Researcher: What surface of the target does this antibody cover?

Modeller: It lies across a patch of loops on a pentapeptide repeat-containing protein from Paenibacillaceae, reaching from the edges of successive repeats toward the C-terminal tail. Every structure and every effect on binding here comes from computation, not measurement.

Researcher: The target sequence is: MIKVSFMDATLKNVKFINCDLTWASFRNASLQNVDFTSADLSNADFTNAKIKNVDYTRVIYNDKTKWPEGSQRST

The starting heavy-chain and light-chain variable domains are: VH: EVQLVESGGGLVQPGGSLRLSCAASGFTIYDYEIHWVRQAPGKGLEWVGWIYPLLGRTDYADSVKGRFTISADTSKNTAYLQMNSLRAEDTAVYYCARIRTYDSYWGQGTLVTVSS VL: DIQMTQSPSSLSASVGDRVTITCRASQDIDFFLAWYQQKPGKAPKLLIYSADDLASGVPSRFSGSGSGTDFTLTISSLQPEDFATYYCQQRVFSSFTFGQGTKVEIK

Co-folded model of the target and the binder:
């Protein structure tokens, strides 16, 4: 399995629908208008990620998945 | 402007069938999950099911599984709820909705009354 | 099936009051919890998603908290337009079940 890294990346208007993102790193990433619908986020790491309009509908995840801080802010 | 408009509600006898339509405008239903949610008079919201046309997936509440079928016709930008073997407890206002993590858009609802 | 239980079923409050509504899931749903507001004769409106994130256009007096099985919706200072019925909804893999609702009435 390839462990994908988007560490420190800026992702805007990206679709990861039904994607295998197991073990992916989004550490410190900036995510805006990102669609994770039905993606597998098991063991994925969003530590310190900043998000706006991110869709987690039907994601697969586990107890190792690290989520970003709660509030998504609009300006 | 995103809009959803339900239609096809009415009076039907127990055991009967009815098909509801959910006409969408301002977006393409192919790309979105469309949900059906119902509300019996004076009662709370009950999730019925969803369709995601892009992935060809559906799912249903246990209370309607085997009796209701959700479909979509992307050429008409319309989702459908086919209701078979209707029972009195299916009496409700039926909403369709586009639901994502951070937003939702709902139609006005259409009333289905199942009565002898 | 994941069952969602709201408390209280109804409450009476005055303009300016702090109002707290709770929602308990029958199994762990992490943060996949939404709150809706519904006024008579209207469709529901999304208030809070992912347990504590405010939906676009929703006033900051609304806030959400919780994770796992226990969740709270708080209105810090109740306004006249906030008299409505509130629903929680879980959004985990299977169904998107709703709580039974909490009616907030003027005292």

Numbering runs sequentially along each chain. How do they meet the target?

Modeller: The heavy-chain CDR-H2 loop covers the target's Ile17, Asn18, Thr37 and Ser38, while CDR-H3 lies along Asn53 to Tyr56. Light-chain CDR-L1 meets the target's aromatic Tyr56, Tyr61 and Trp67, and CDR-L2 sits near Ser71 and Gln72. Both chains contact the target's Arg58. Each trial is compared with the parent sequence, the best design up to that point.

Researcher: What does light-chain F93E do in CDR-L3?

Modeller: It is predicted to be harmless, and the parent sequence stays. Phe93 hydrogen-bonds to the target's Arg58 through its backbone, and glutamate does the same. The new negative charge forms no salt bridge.

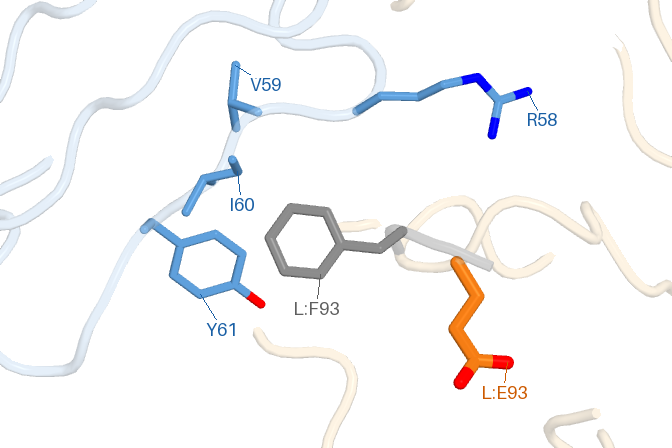
Light-chain F93E beside target Arg58, Val59, Ile60 and Tyr61, with the old side chain gray, the new one orange and the target's residues blue. Only one of the repeated predictions is pictured each time, with dashes for its possible hydrogen bonds; a bond that most other predictions lack is treated as absent in the text.

Researcher: And light-chain I29T, in CDR-L1?

Modeller: Predicted affinity rises, so Thr29 joins the parent sequence. Isoleucine only grazes the target's Tyr61, and the smaller, polar threonine has no stable contact at all. The contacts don't explain the gain, though an effect on loop shape is possible.

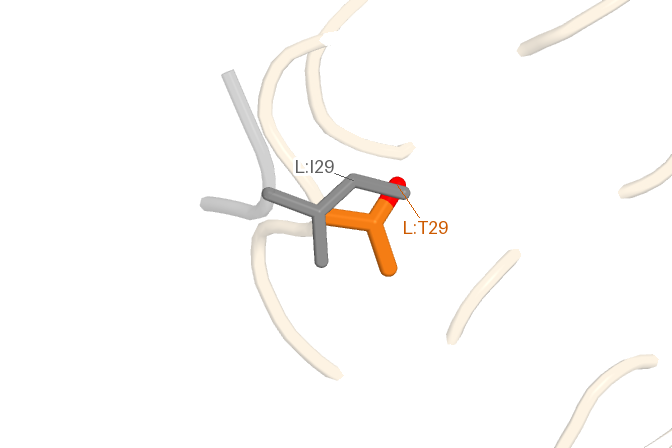
Light-chain I29T, with no target residue close enough to be drawn.

Researcher: What about heavy-chain Y52F in CDR-H2 together with light-chain F31Y in CDR-L1?

Modeller: The pair is predicted to be very harmful and is dropped. In the parent sequence, Tyr52 rests against the target's Ile17 and Thr37, and Phe31 against Trp67 and Arg73. With one hydroxyl removed and another added, the complex can no longer be modelled reliably. Either mutation, or both, could be responsible.

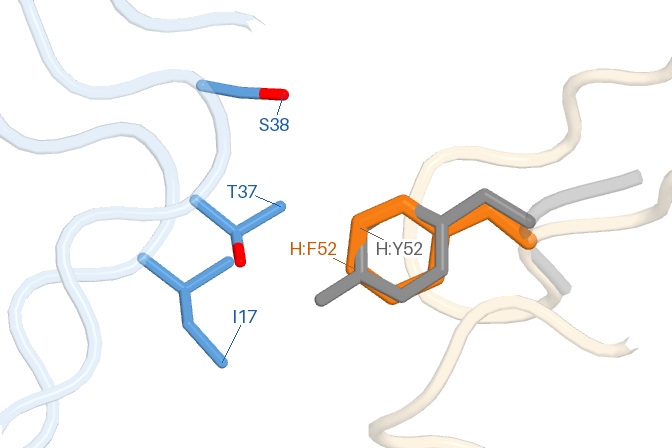
Heavy-chain Y52F with target Ile17, Thr37 and Ser38.

Researcher: How does light-chain F31G fare?

Modeller: It comes out far behind in the prediction. Glycine gives up the ring's packing on the target's Trp67 and Arg73, leaving only a faint touch on Gln72, and the binder shifts position. I infer that the ring helps anchor this end of the interface, although glycine may also loosen the loop. Phe31 stays.

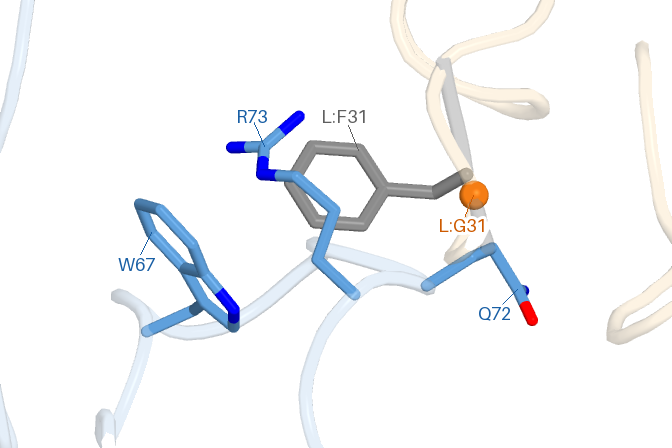
Light-chain F31G with target Trp67, Gln72 and Arg73.

Researcher: What happens next door with light-chain D30Y?

Modeller: Predicted affinity falls, and the mutation is set aside. Aspartate hardly reaches the target's Tyr61, whereas tyrosine packs against it. The contacts don't account for the loss, so an added aromatic contact is no guarantee of a better design.

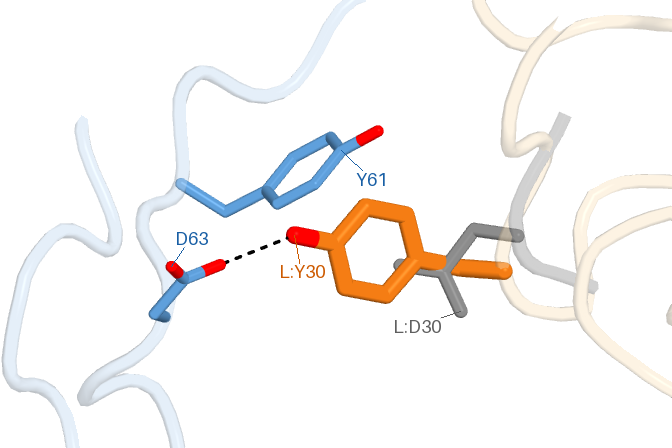
Light-chain D30Y with target Tyr61 and Asp63.

Researcher: And light-chain D30N combined with light-chain D52H in CDR-L2?

Modeller: Together they are predicted to improve binding, and both are carried forward. Asn30 packs against the target's Tyr61. His52 trades aspartate's hydrogen bond to Ser71 for packing on Arg73, and light-chain Phe31 gains contact with Ser71. Removing two negative charges may suit this surface, or the gain may come from a better fit against the tail. Neither mutation can be credited alone.

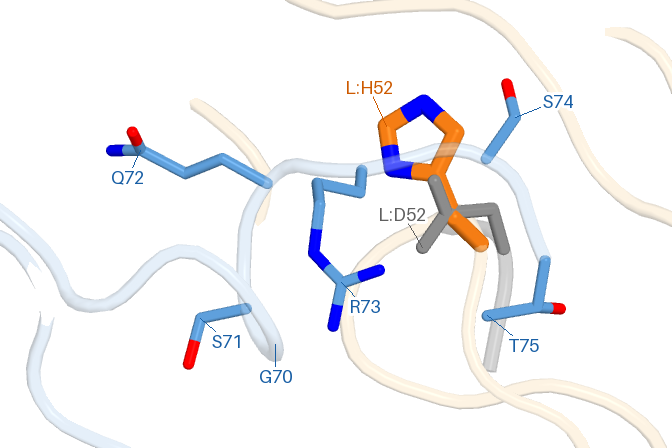
Light-chain D52H with target Gly70, Ser71, Gln72, Arg73, Ser74 and Thr75.

Researcher: What does heavy-chain Y102H do in CDR-H3?

Modeller: It is predicted to impair binding, so Tyr102 remains. Tyrosine lies across the target's Asn53, Val54 and Asp55, but histidine reaches only Asn53. The smaller, more polar ring probably covers too little of that stretch.

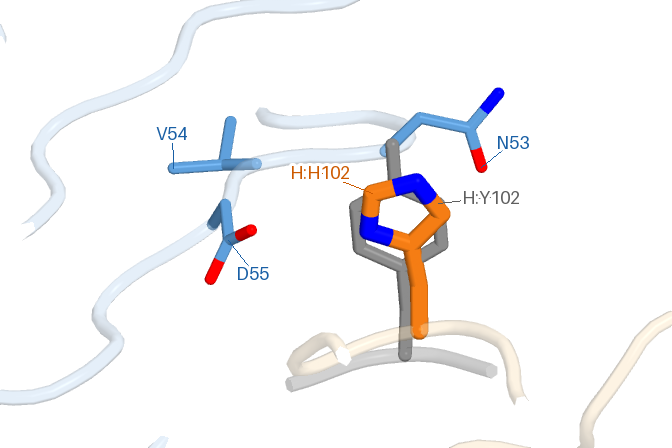
Heavy-chain Y102H with target Asn53, Val54 and Asp55.

Researcher: How about light-chain S50I, in CDR-L2?

Modeller: Predicted affinity is about level, and the parent sequence is kept. Serine brushes the target's Ser71, while isoleucine brushes Tyr56 and Arg73. The added hydrophobic bulk finds nothing to pack firmly against.

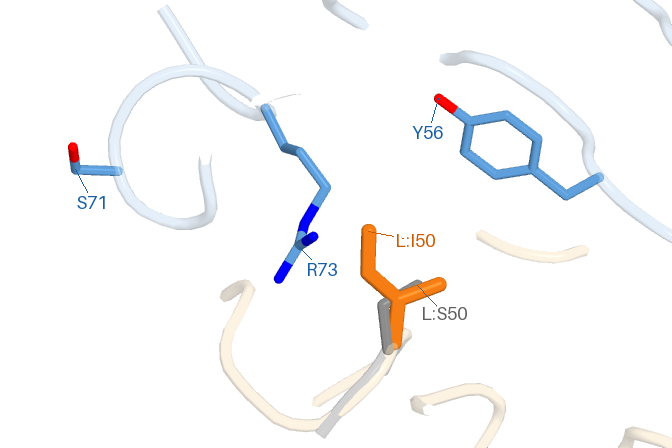
Light-chain S50I with target Tyr56, Ser71 and Arg73.

Researcher: And heavy-chain W50S, in CDR-H2?

Modeller: That is predicted to be helpful, and Ser50 enters the parent sequence. Tryptophan packs against the target's Arg58, whereas serine hydrogen-bonds to it. Heavy-chain Asp59 now forms a salt bridge with Arg58 too. Heavy-chain Arg57 also packs against it, bringing like charges close, and the backbone bond from light-chain Phe93 is lost. Removing the bulky ring plausibly lets the target's arginine reach polar partners that outweigh those costs.

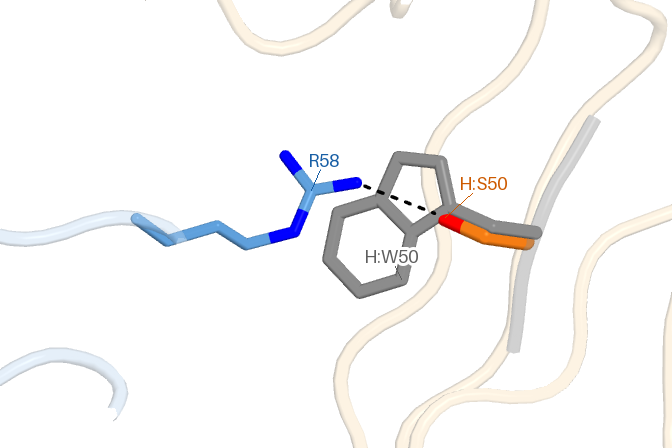
Heavy-chain W50S with target Arg58.

Researcher: What comes of light-chain F96Y, in CDR-L3?

Modeller: It comes out roughly even in the prediction and isn't adopted. Either ring packs against the target's Arg58. The light-chain Phe93 backbone bond returns and heavy-chain Glu33 gains contact with Thr57, but contacts with the target's Ile17, Gln72 and Arg73 are lost. The hydroxyl seems to bring no net benefit.

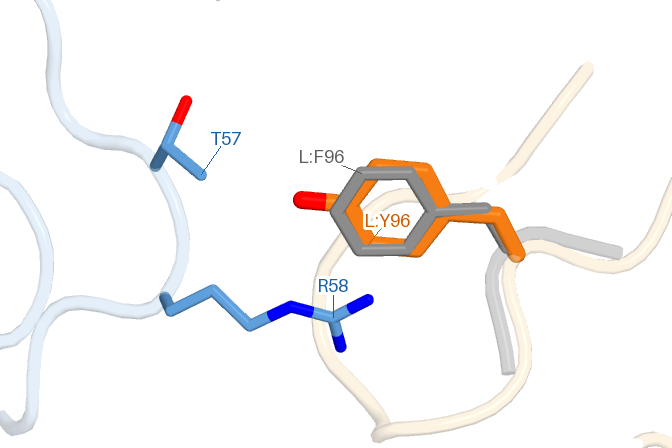
Light-chain F96Y with target Thr57 and Arg58.

Researcher: And heavy-chain L55I, in CDR-H2?

Modeller: This mutation is predicted to be harmless, though Leu55 stays. Leucine covers the target's Ile17 and Asn18, and isoleucine only Asn18, while packing is gained elsewhere on Thr57 and Gln72. The position appears to tolerate either branching pattern.

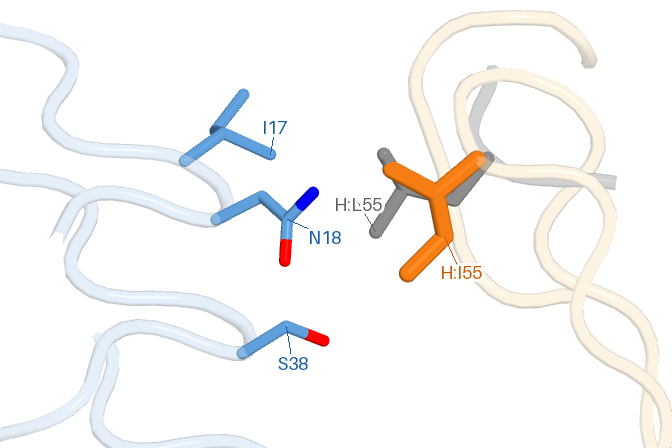
Heavy-chain L55I with target Ile17, Asn18 and Ser38.

Researcher: What about heavy-chain T101I, in CDR-H3?

Modeller: Predicted affinity falls sharply, so Thr101 is retained. Threonine packs on the target's Asp55, hydrogen-bonds to it through both backbone and side chain, and also bonds to the backbone of Tyr56. Isoleucine, lacking the hydroxyl, keeps only the packing. New salt bridges from heavy-chain Arg100 to Asp55 and light-chain Asp53 to Arg73 don't make up for it, which suggests the hydrogen-bond network is central.

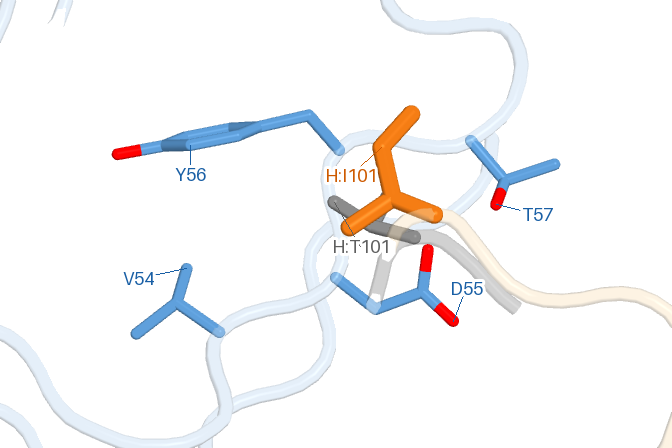
Heavy-chain T101I with target Val54, Asp55, Tyr56 and Thr57.

Researcher: How does its neighbour respond to heavy-chain R100K?

Modeller: Lysine comes out behind in the prediction and is dropped. Arginine packs on the target's Asp55. Lysine does so too and adds salt bridges to Asp35 and Asp55, while light-chain Ser65 loses contact with Thr75. The local contacts don't explain the result, though exposed salt bridges often yield little because their charges must shed water.

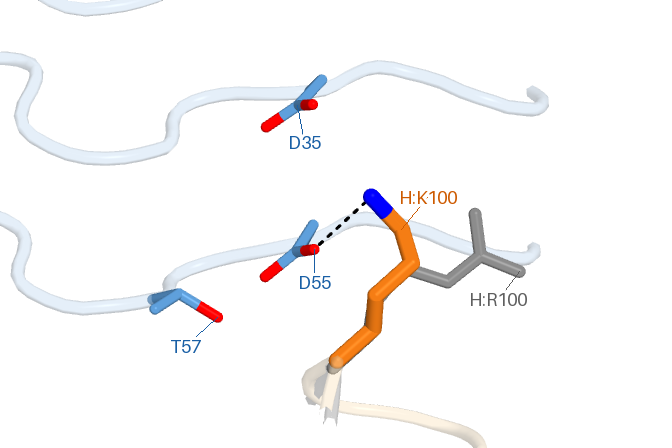
Heavy-chain R100K with target Asp35, Asp55 and Thr57.

Researcher: What does light-chain F96W do?

Modeller: Predicted affinity hardly moves, and the parent sequence stands. The larger ring keeps phenylalanine's packing on the target's Arg58 and extends to Thr57, which heavy-chain Glu33 also meets. Light-chain Asn30 loses a hydrogen bond to Gln72. There is apparently room for a bigger ring but no reward for it.

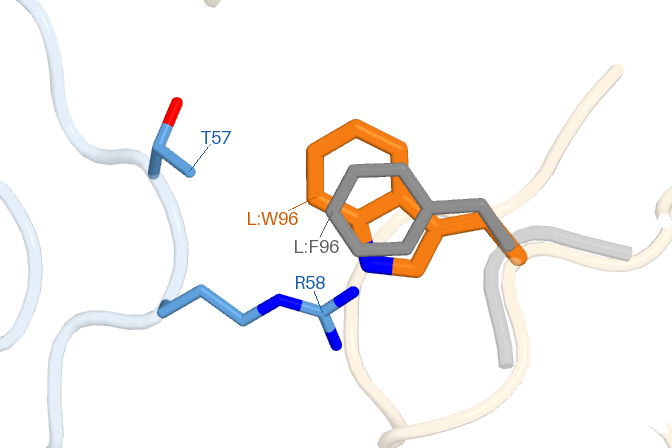
Light-chain F96W with target Thr57 and Arg58.

Researcher: And heavy-chain D59E, in CDR-H2?

Modeller: It is predicted to be neutral and isn't carried forward. The longer glutamate loses aspartate's salt bridge and only skims the target's Arg58. Heavy-chain Arg57 gains a hydrogen bond to Ser38, while light-chain contacts with Gln72 and Thr75 drop away. That salt bridge therefore looks dispensable, and is unlikely to be the whole reason for the W50S gain.

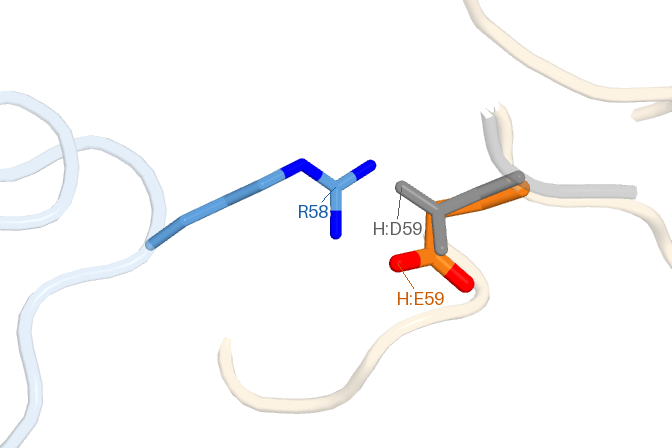
Heavy-chain D59E with target Arg58.

Researcher: What about heavy-chain R57K with heavy-chain Y102T?

Modeller: The combination is predicted to be harmful, and both are dropped. Lys57 keeps a positive charge near the target's Arg58 but loses arginine's packing. Thr102 packs on and hydrogen-bonds to Asn53 but leaves Val54 and Asp55, and heavy-chain Thr101 loses its backbone bond to Asp55. A few contacts appear elsewhere, including a salt bridge from heavy-chain Arg100 to Asp55. The lost coverage echoes Y102H, but this trial can't separate the two mutations.

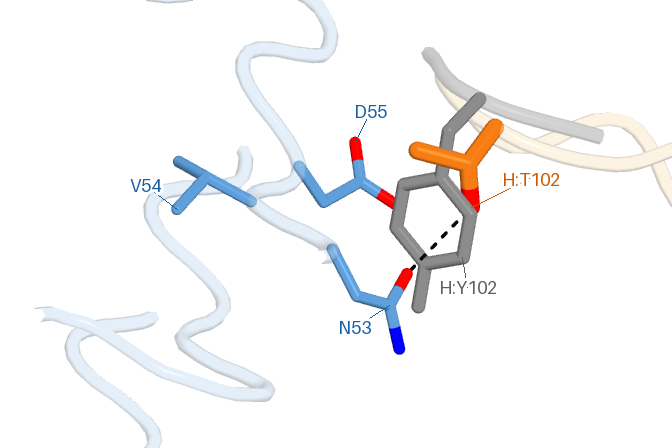
Heavy-chain Y102T with target Asn53, Val54 and Asp55.

Researcher: How does light-chain F96S turn out?

Modeller: It is predicted to impair binding, so Phe96 stays. Serine scarcely reaches the target's Arg58, and regaining the light-chain Phe93 backbone bond doesn't compensate. Since phenylalanine, tyrosine and tryptophan fare alike, an aromatic face against the arginine is probably what counts.

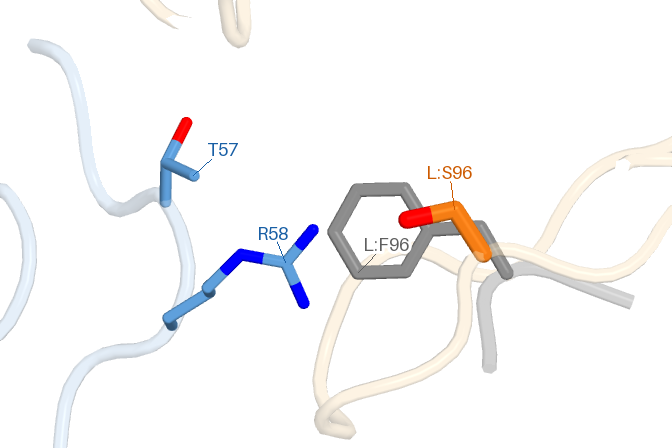
Light-chain F96S with target Thr57 and Arg58.

Researcher: And light-chain S50N?

Modeller: Asparagine comes out ahead in the prediction and is kept. It swaps serine's glancing contact with the target's Ser71 for an equally faint one with Tyr56. Elsewhere, heavy-chain Glu33 gains packing on Thr57 and light-chain Ser67 on Gln72. Both contacts also appear with heavy-chain L55I, which brings no gain, so the cause remains unclear.

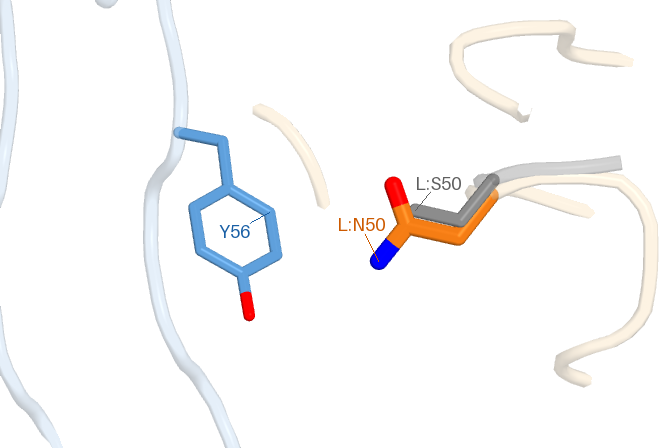
Light-chain S50N with target Tyr56.

Researcher: Which design is best overall?

Modeller: The one carrying heavy-chain W50S and light-chain I29T, D30N, S50N and D52H. It comes out far ahead of the start in the prediction, with a confidently modelled interface.

Its sequence is: VH: EVQLVESGGGLVQPGGSLRLSCAASGFTIYDYEIHWVRQAPGKGLEWVGSIYPLLGRTDYADSVKGRFTISADTSKNTAYLQMNSLRAEDTAVYYCARIRTYDSYWGQGTLVTVSS VL: DIQMTQSPSSLSASVGDRVTITCRASQDTNFFLAWYQQKPGKAPKLLIYNAHDLASGVPSRFSGSGSGTDFTLTISSLQPEDFATYYCQQRVFSSFTFGQGTKVEIK

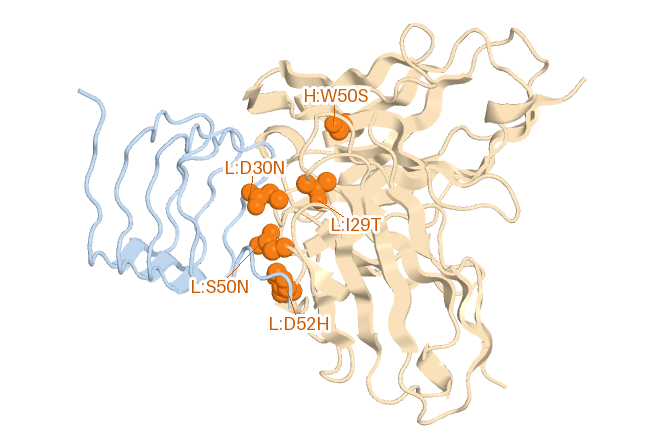
The whole final complex, with the target pale blue, the binder pale orange and the side chains that differ from the start as orange spheres.

Researcher: So what does this target want from a binder?

Modeller: At the target's Asn53 to Tyr56, the predictions favor a hydrogen-bonding threonine at heavy-chain 101, flanked by arginine at 100 and a broad tyrosine ring at 102. Around the target's Arg58, they favor a small polar residue at heavy-chain 50 and an aromatic at light-chain 96, with heavy-chain Glu33 supplying a salt bridge.

The target's Tyr56, Tyr61 and Trp67 are covered by light-chain Phe31 and Phe32, though only the former is tested. Nearby, the predictions favor light-chain Thr29, Asn50 and the pairing of Asn30 with His52, and the light-chain framework from Ser65 to Ser67 lies along the target's tail.

They argue against stripping the rings from light-chain 31 or 96, putting tyrosine at light-chain 30, shrinking heavy-chain Tyr102, or combining heavy-chain Y52F with light-chain F31Y. They also disfavor lysine at heavy-chain 100 and, strongly, isoleucine at heavy-chain 101, even though both bring new salt bridges.